Nanobody mutations against a Sigma-70 region 3 domain protein

Target, a Sigma-70 region 3 domain protein from Eubacteriales: MHDDFYQMYLEEMGNIPPCTRDEQERLLKEAAEGRKEAKKRLVEGNLRTALEYAREYDGRGVLITDLVQEANMALMMAVEEFSAMENGRLAFDSFTGRKIREALTAAVEEQQSACQTGEELAARVNVLQKVSQALAGELGREATVEELADKMKMSVEEIKGIMKMAMDAMSMNAETMDLEALAEVEGIEITEDEAAEDYDYEE

Starting nanobody, numbered sequentially: QVQLVESGGGLVRTGGSLRLSCAASGSISRILLFKWYRQAPGLQREWIATIARRYPPVYASSVEGRFTGSRENEETVYLYLNNLEPEDTAVYYCEVIQGLLLKSYWGQGTQVTVSS

Predicted starting complex, target first:
């Protein structure tokens, strides 16, 4: 799926000539005057550079198609920002390169933070599940959320918050995650009917 | 296929304010940019603002300081028009740039009229 769109992009981009030095200087002047076509051509003529930057960040947890989108957005914004400046003290290439790298760095950091949050959530649910099971063994019945909160030295709201975040993660990642694995994270079995069709509840 | 709806235009006195909105619906592809333009009768369409996730908005010099763009969510942006003058009278358009292929979509516009 993503590889197919990426290959289409490479083919389409390959038909767009990069800006020459003289063309870029003319376009920068026209873009400063607010000409939409000059800004569009500046973006198109620098797509290869944006792709090369995106490739430097590949393999760090963000899909290459997402990296290219971030690089292209940064390029488009850099053209807008540079065009709005008085005669720049910066070269266009240095300005755009810095903006693109900043955006790619941020995208990788955001993905890595989300991954750490997901791992932390899974660990908290696993601990919650283990304590619930131990408490059920002690009580001879399923523990209530209040009894679990007391045993964990947590508020009921904290426990409900963890469960809500786990349910939200299931909803966001259903097509990319094994639902049996998610059921273990929550400590609740998921039926195929629940997984397939009847998601309409809210906390 | 993305559908765009601009709203919030109307008639306002010189010095008045309006809030325009641009709401996108349809395609699941990620929206990269929202751009605002305006077109007065007999003139070419003029870019006025660009709004993107995680970026401060960028404005044309003609509206900077008076117009403010903001983002409500992934699919909706606002443009606050303050201290309006008769020269701000125009149809205001939203453009969305979407997806890896940089597809461009336009709304039908919303009329802003500033009376003396």
């Amino acid at each position: 799926m993503h590889d197919d769109f990426y290959q289409m992009y490479l083919e389409e981009m390959g038909n767009i000539p990069p800006c020459t030095r003289d063309e870029q200087e003319r376009l920068l002047k026209e873009a400063a005057e607010g000409r939409k076509e000059a800004k569009k051509r500046l973006v198109e003529g620098n797509l290869r550079t944006a792709l090369e930057y995106a490739r430097e960040y590949d393999g760090r947890g963000v899909l290459i198609t997402d990296l290219v989108q971030e690089a292209n957005m940064a390029l488009m914004m850099a053209v807008e920002e540079f065009s709005a400046m008085e005669n720049g003290r910066l070269a266009f290439d240095s300005f755009t390169g810095r903006k693109i790298r900043e955006a790619l760095t941020a995208a990788v950091e955001e993905q890595q933070s989300a991954c750490q949050t997901g791992e932390e959530l899974a660990a908290r649910v696993n601990v919650l599940q283990k304590v619930s099971q131990a408490l059920a063994g002690e009580l001879g019945r399923e523990a209530t959320v209040e009894e679990l909160a007391d045993k964990m030295k947590m508020s009921v709201e904290e426990i409900k918050g963890i469960m809500k975040m786990a349910m939200d993660a299931m909803s966001m990642n259903a097509e990319t995650m094994d639902l049996e694995a998610l059921a273990e994270v929550e400590g609740i079995e998921i039926t195929e009917d629940e997984a397939a069709e009847d998601y309409d509840y809210e906390e | 296929q993305v559908q765009l709806v601009e709203s919030g235009g109307g008639l306002v006195r010189t010095g008045g304010s309006l809030r325009l909105s641009c709401a996108a619906s349809g395609s699941i592809s990620r929206i990269l940019l929202f751009k605002w333009y305006r077109q007065a009768p007999g003139l070419q369409r003029e870019w006025i603002a660009t709004i993107a996730r995680r970026y401060p908005p960028v404005y044309a010099s003609s509206v900077e300081g008076r117009f403010t763009g903001s983002r409500e969510n992934e699919e909706t942006v606002y443009l606050y028009l303050n201290n309006l003058e008769p020269e701000d009278t125009a149809v205001y358009y939203c453009e969305v740039i979407q997806g890896l292929l940089l597809k461009s979509y336009w709304g039908q516009g919303t009329q802003v009229t500033v009376s003396s």

All structures and binding outcomes here are computed predictions, not assay measurements.

1. What happens with Leu32 to Asn in the binder's CDR1 and Leu100 to Ile in CDR3? Leu32 touches target Met76, and Leu100 sits among target Phe5, Tyr9, Thr65, Val68 and Gln69. Result: The predicted effect is positive, and this candidate becomes the incumbent. Asn32 only grazes target Met73, while Ile100 keeps Tyr9, Thr65 and Val68. Binder Ile31 gains target Asp66 and Gln69, and binder Arg30 pairs with Glu110, though some contacts elsewhere disappear. CDR1 may settle better, but neither mutation can be credited alone.

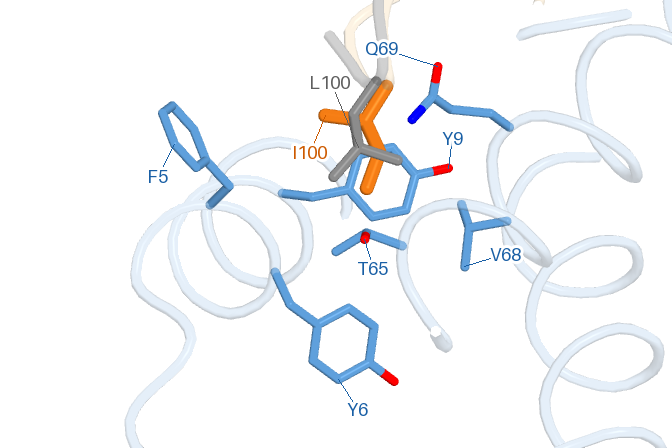
Leu100 to Ile near target Phe5, Tyr9 and Val68, with the old side chain gray, the new orange and target residues blue. Here and below, any dashes link polar atoms that lie close in one sampled model; only those that persist from model to model count as bonds in the text.

2. How do Leu33 to Met in CDR1 and Gln98 to Met in CDR3 fare? Leu33 rests against target Met73, Met76 and Met77, while Gln98 brushes Met73. Result: A strongly negative predicted effect leaves the incumbent in place. Met33 loses target Met73, Met98 finds no stable partner, and the recent gains of binder Arg30 and Ile31 vanish, although Asn32 engages the target more. Branched leucine may seat CDR1 better, but either mutation could be responsible.

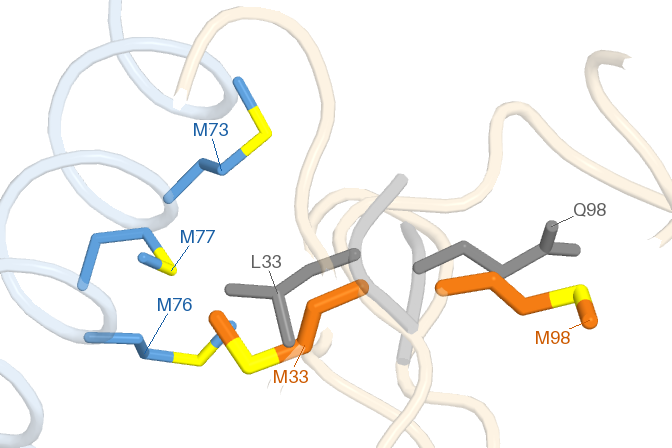
Leu33 to Met and Gln98 to Met, with target Met73, Met76 and Met77.

3. What about Pro56 to Ser in CDR2 with Ile100 to Leu? Pro56 skims target Met77, and Ile100 touches target Tyr9, Thr65 and Val68. Result: Both are carried forward, as the predicted effect is positive. Leu100 recovers target Phe5 and Gln69 and adds a backbone hydrogen bond to Asn72, while Ser56 lightly meets Met77 and Glu81. Fuller packing or a less constrained CDR2 could contribute.

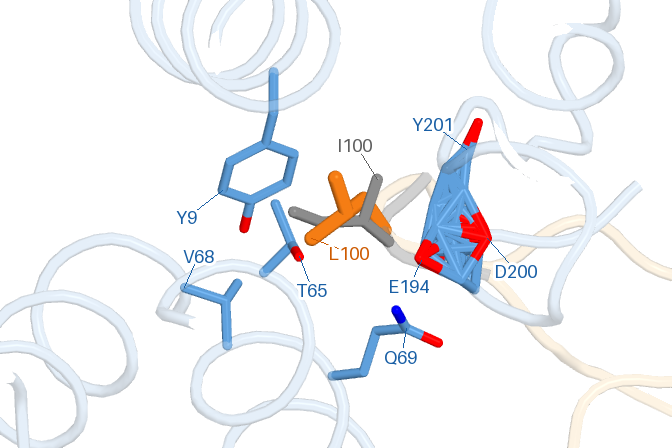
Ile100 to Leu near target Tyr9, Thr65, Val68 and Gln69, with the old binder laid onto the new pose.

4. Does Tyr55 to Phe in CDR2 matter? The tyrosine lies against target Ala74 and Met77. Result: The predicted effect is positive, and Phe55 joins the incumbent. The ring keeps both partners, and neighbouring binder Arg54 gains target Ala103 and Ala107. This nonpolar patch probably suits a ring without a hydroxyl, which is costly to shield from water.

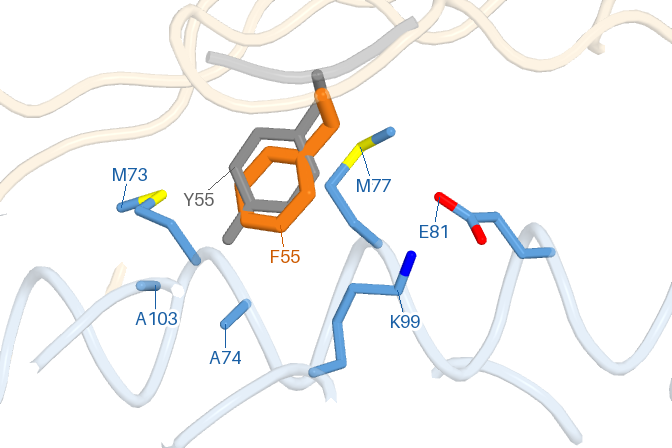
Tyr55 to Phe beside target Ala74, Met77 and Ala103.

5. What follows from Leu33 to Ile with Thr50 to Leu in CDR2? Leu33 spans target Met73, Met76 and Met77, while Thr50 touches Met77 and hydrogen-bonds to Glu80. Result: The pair has a negative predicted effect and is dropped. Ile33 loses target Met77, and Leu50 meets Glu80 without a hydrogen bond. Poorer methionine coverage or greasy bulk beside a charge may be the cost.

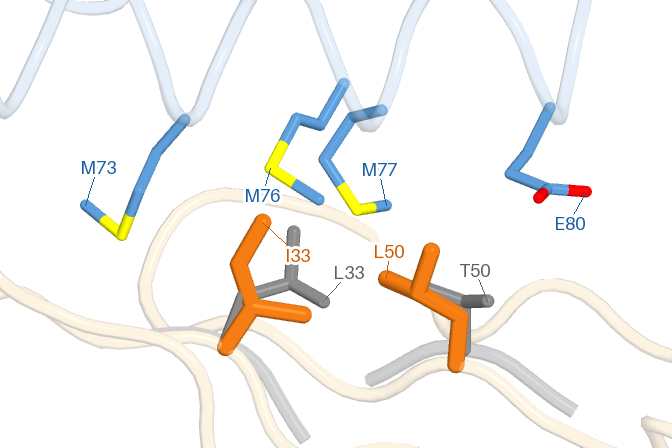
Leu33 to Ile and Thr50 to Leu, with target Met73, Met76, Met77 and Glu80.

6. What does Leu100 to Val do? The leucine contacts target Phe5, Tyr9, Thr65, Val68 and Gln69. Result: The predicted effect is neutral, so the incumbent stays. Valine gives up target Phe5 and Thr65 but makes a backbone hydrogen bond to Asn72, and binder Ser29 bonds to Gln69. These gains may offset the shorter reach.

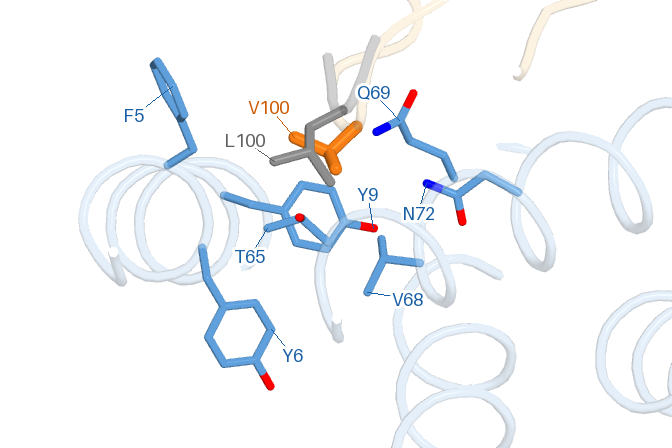
Leu100 to Val among target Phe5, Tyr9, Val68 and Asn72.

7. How does the binder respond to Asn32 to Phe with Val58 to Pro in CDR2? Asn32 grazes target Met73, and Val58 leans on target Glu80 and Glu81. Result: The predicted effect is strongly negative, and neither is kept. Phe32 still hardly reaches the target, Pro58 shifts to target Met77, and binder framework Trp47 loses Glu80. Proline may distort the backbone, or the new ring may be left exposed.

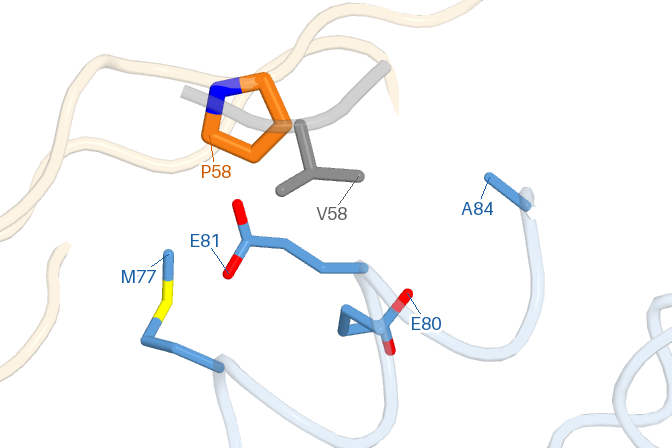
Val58 to Pro near target Met77, Glu80, Glu81 and Ala84.

8. What if Phe55 to Tyr accompanies Leu100 to Phe? Phe55 touches target Ala74 and Met77, and Leu100 occupies the pocket around target Tyr9 and Val68. Result: The incumbent stands, since the predicted effect is negative. Phe100 adds target Tyr6, but Tyr55 loses Ala74, and binder Arg54 leaves Ala103 and Ala107. Given candidate 4, the returning hydroxyl is the likelier cause.

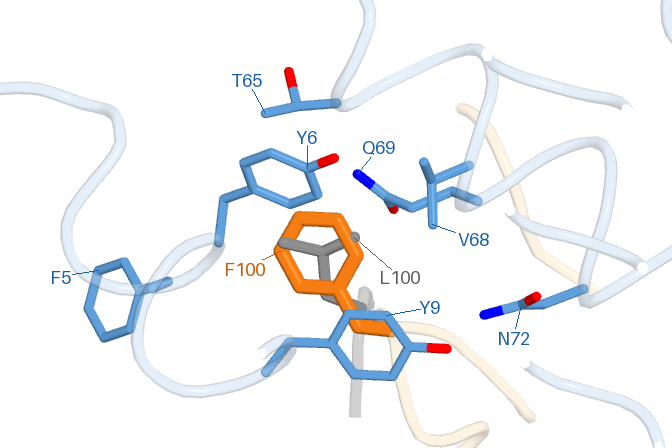
Leu100 to Phe among target Phe5, Tyr6, Tyr9 and Val68.

9. What comes of Thr50 to Ala with Leu100 to Val? Thr50 meets target Met77 and hydrogen-bonds to Glu80, while Leu100 sits in the target's Tyr9 pocket. Result: Predicted binding is about unchanged, and neither is adopted. Ala50 retains only target Met77, Val100 loses Phe5, and binder Lys35 adds packing against Glu80. The threonine's hydrogen bond appears dispensable.

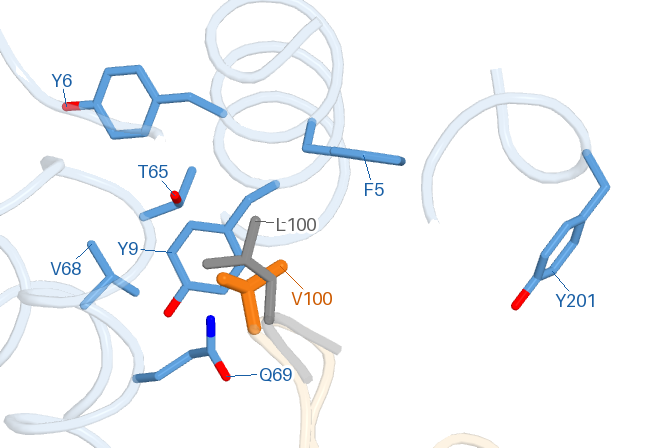
Leu100 to Val beside target Phe5, Tyr9, Thr65 and Gln69.

10. Does Ile97 to Leu in CDR3 make a difference? Ile97 rests against target Met76. Result: The predicted effect is negative, so isoleucine remains. Leu97 also touches target Met76, and binder Arg53 gains a salt bridge to Glu70. These contacts do not explain the decline.

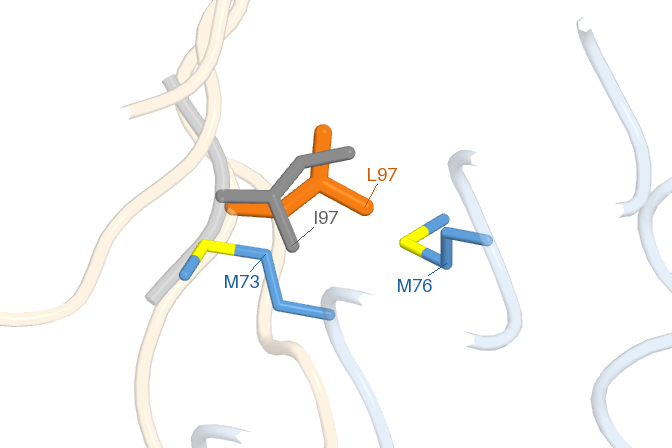
Ile97 to Leu beside target Met73 and Met76.

11. What about Arg54 to Asp in CDR2? The arginine forms salt bridges with target Glu70 and Glu110 and lies along Ala103, Ala106 and Ala107. Result: This candidate is set aside with a negative predicted effect. Asp54 loses those contacts and puts a negative charge near target Glu110. Repulsion and lost packing probably outweigh a new bridge from binder Arg53 to target Glu70.

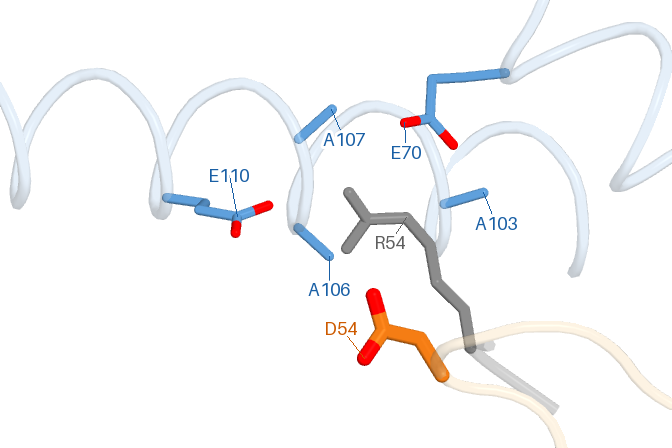
Arg54 to Asp with target Glu70, Ala103, Ala106, Ala107 and Glu110.

12. How do Leu100 to Phe and Leu101 to Val work together in CDR3? Leu100 occupies the target's Tyr9 pocket, and Leu101 touches target Glu12. Result: The predicted effect is neutral, leaving the incumbent unchanged. Phe100 adds target Tyr6, Val101 moves to Asn72 and Met76, and binder Leu102 trades Met76 for Tyr9. The loop seems to find a comparable arrangement.

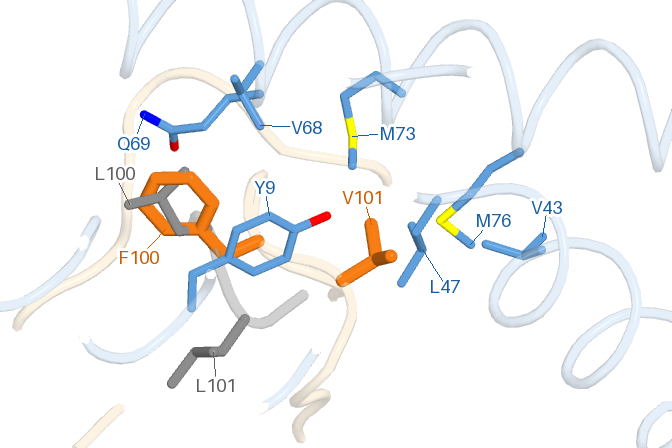
Leu100 to Phe and Leu101 to Val near target Tyr9, Val68, Gln69 and Met76.

13. What happens with Leu33 to Arg and, in CDR3, Leu102 to Pro? Both leucines touch target Met76, and Leu33 also covers Met73 and Met77. Result: The predicted effect is strongly negative, and both are discarded. The binder takes a different pose, with Arg33 pairing with target Glu70 and Pro102 against Gln69, Asn72, Met73 and Met76. A charge probably suits the methionine patch poorly, though proline may also reshape CDR3.

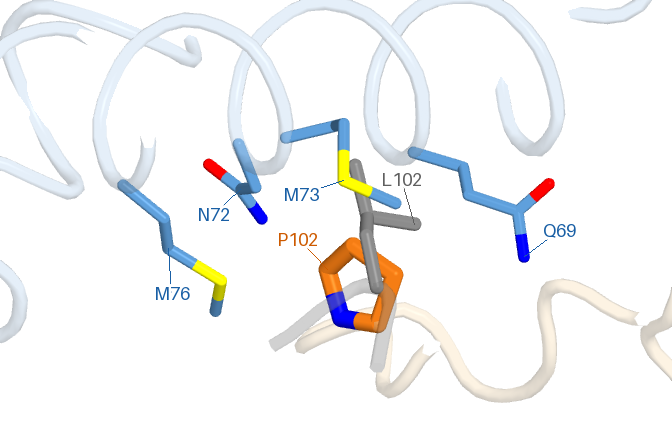
Leu102 to Pro near target Gln69, Asn72, Met73 and Met76, with the old binder laid onto the new pose.

14. What does Arg53 to Lys in CDR2 bring? Arg53 forms a salt bridge with target Glu110. Result: With a negligible predicted effect, arginine stays. Lysine makes the same bridge, suggesting that charge matters more than shape here.

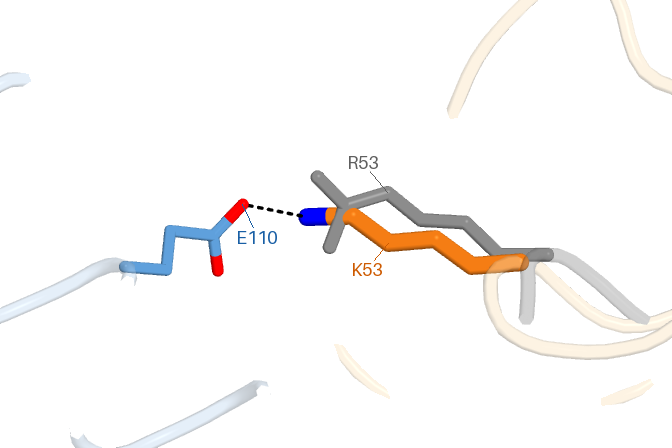
Arg53 to Lys beside target Glu110.

15. How do Ala52 to Val and Phe55 to Tyr fare in CDR2? Both old residues touch target Met77, and Phe55 also meets Ala74. Result: Their predicted effect is negative, and the incumbent holds. Both keep target Met77, but Tyr55 loses Ala74, and binder Lys35 and Trp47 lose their contacts with Glu80. The hydroxyl probably costs again, while valine's share is uncertain.

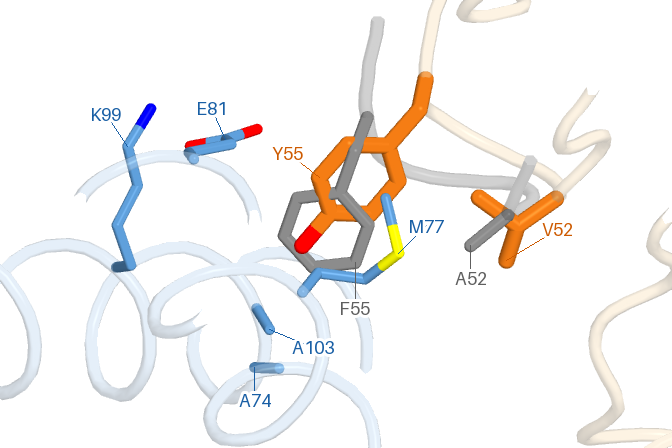
Ala52 to Val and Phe55 to Tyr near target Ala74, Met77 and Glu81.

16. What does Asn32 to Met do? The asparagine makes only glancing contact with target Met73. Result: The predicted effect is negative, so Asn32 is retained. Met32 reaches target Gln69, Asn72, Met73 and Met76, but binder Ile31 loses Asp66, Gln69 and Glu70. The longer side chain may win its contacts by displacing its neighbour.

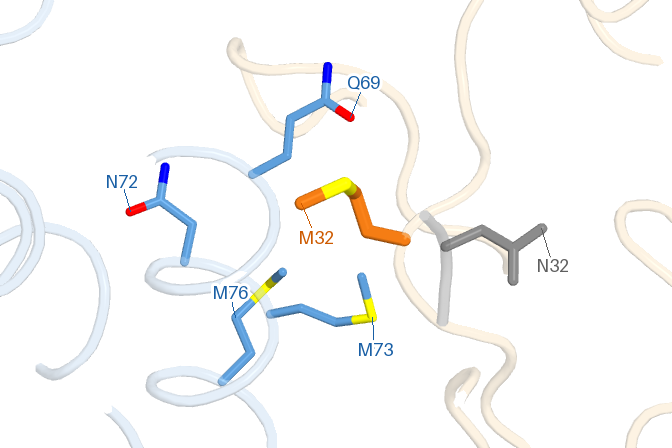
Asn32 to Met among target Gln69, Asn72, Met73 and Met76.

The best design is candidate 4, which carries Leu32 to Asn, Tyr55 to Phe and Pro56 to Ser, with a strongly positive predicted effect relative to the start: QVQLVESGGGLVRTGGSLRLSCAASGSISRINLFKWYRQAPGLQREWIATIARRFSPVYASSVEGRFTGSRENEETVYLYLNNLEPEDTAVYYCEVIQGLLLKSYWGQGTQVTVSS

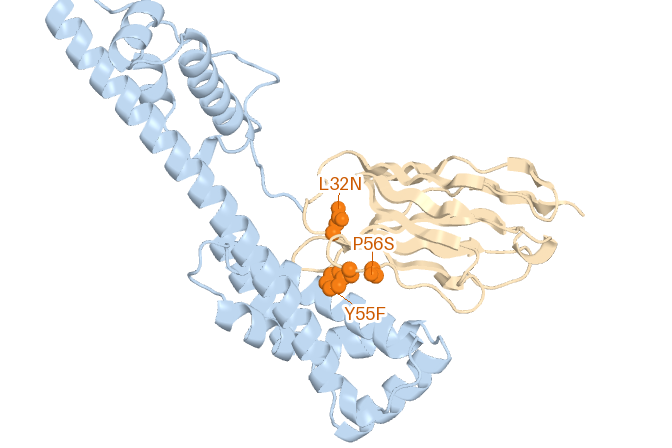
The final complex, with the target pale blue, the binder pale orange and side chains that differ from the start as orange spheres.

What does this target want from a binder? The predictions favor nonpolar cover for its helical Met73, Ala74, Met76 and Met77, supplied by binder Leu33, Phe55, Ile97 and Leu102. Details count: phenylalanine is preferred to tyrosine at 55, and isoleucine to leucine at 97. They also favor positive residues at binder 53 and 54, facing target Glu70 and Glu110, and keeping binder Lys35, Trp47 and Val58 around target Glu80. Binder position 100 accepts several hydrophobic side chains, 50 tolerates threonine or alanine, and 32 does best with small, polar asparagine.

The predictions disfavor an acid at binder 54 and methionine at 32, despite the latter's extra contacts. Replacing Leu33 or placing proline at 58 or 102 also looks risky, although those mutations appear only in pairs.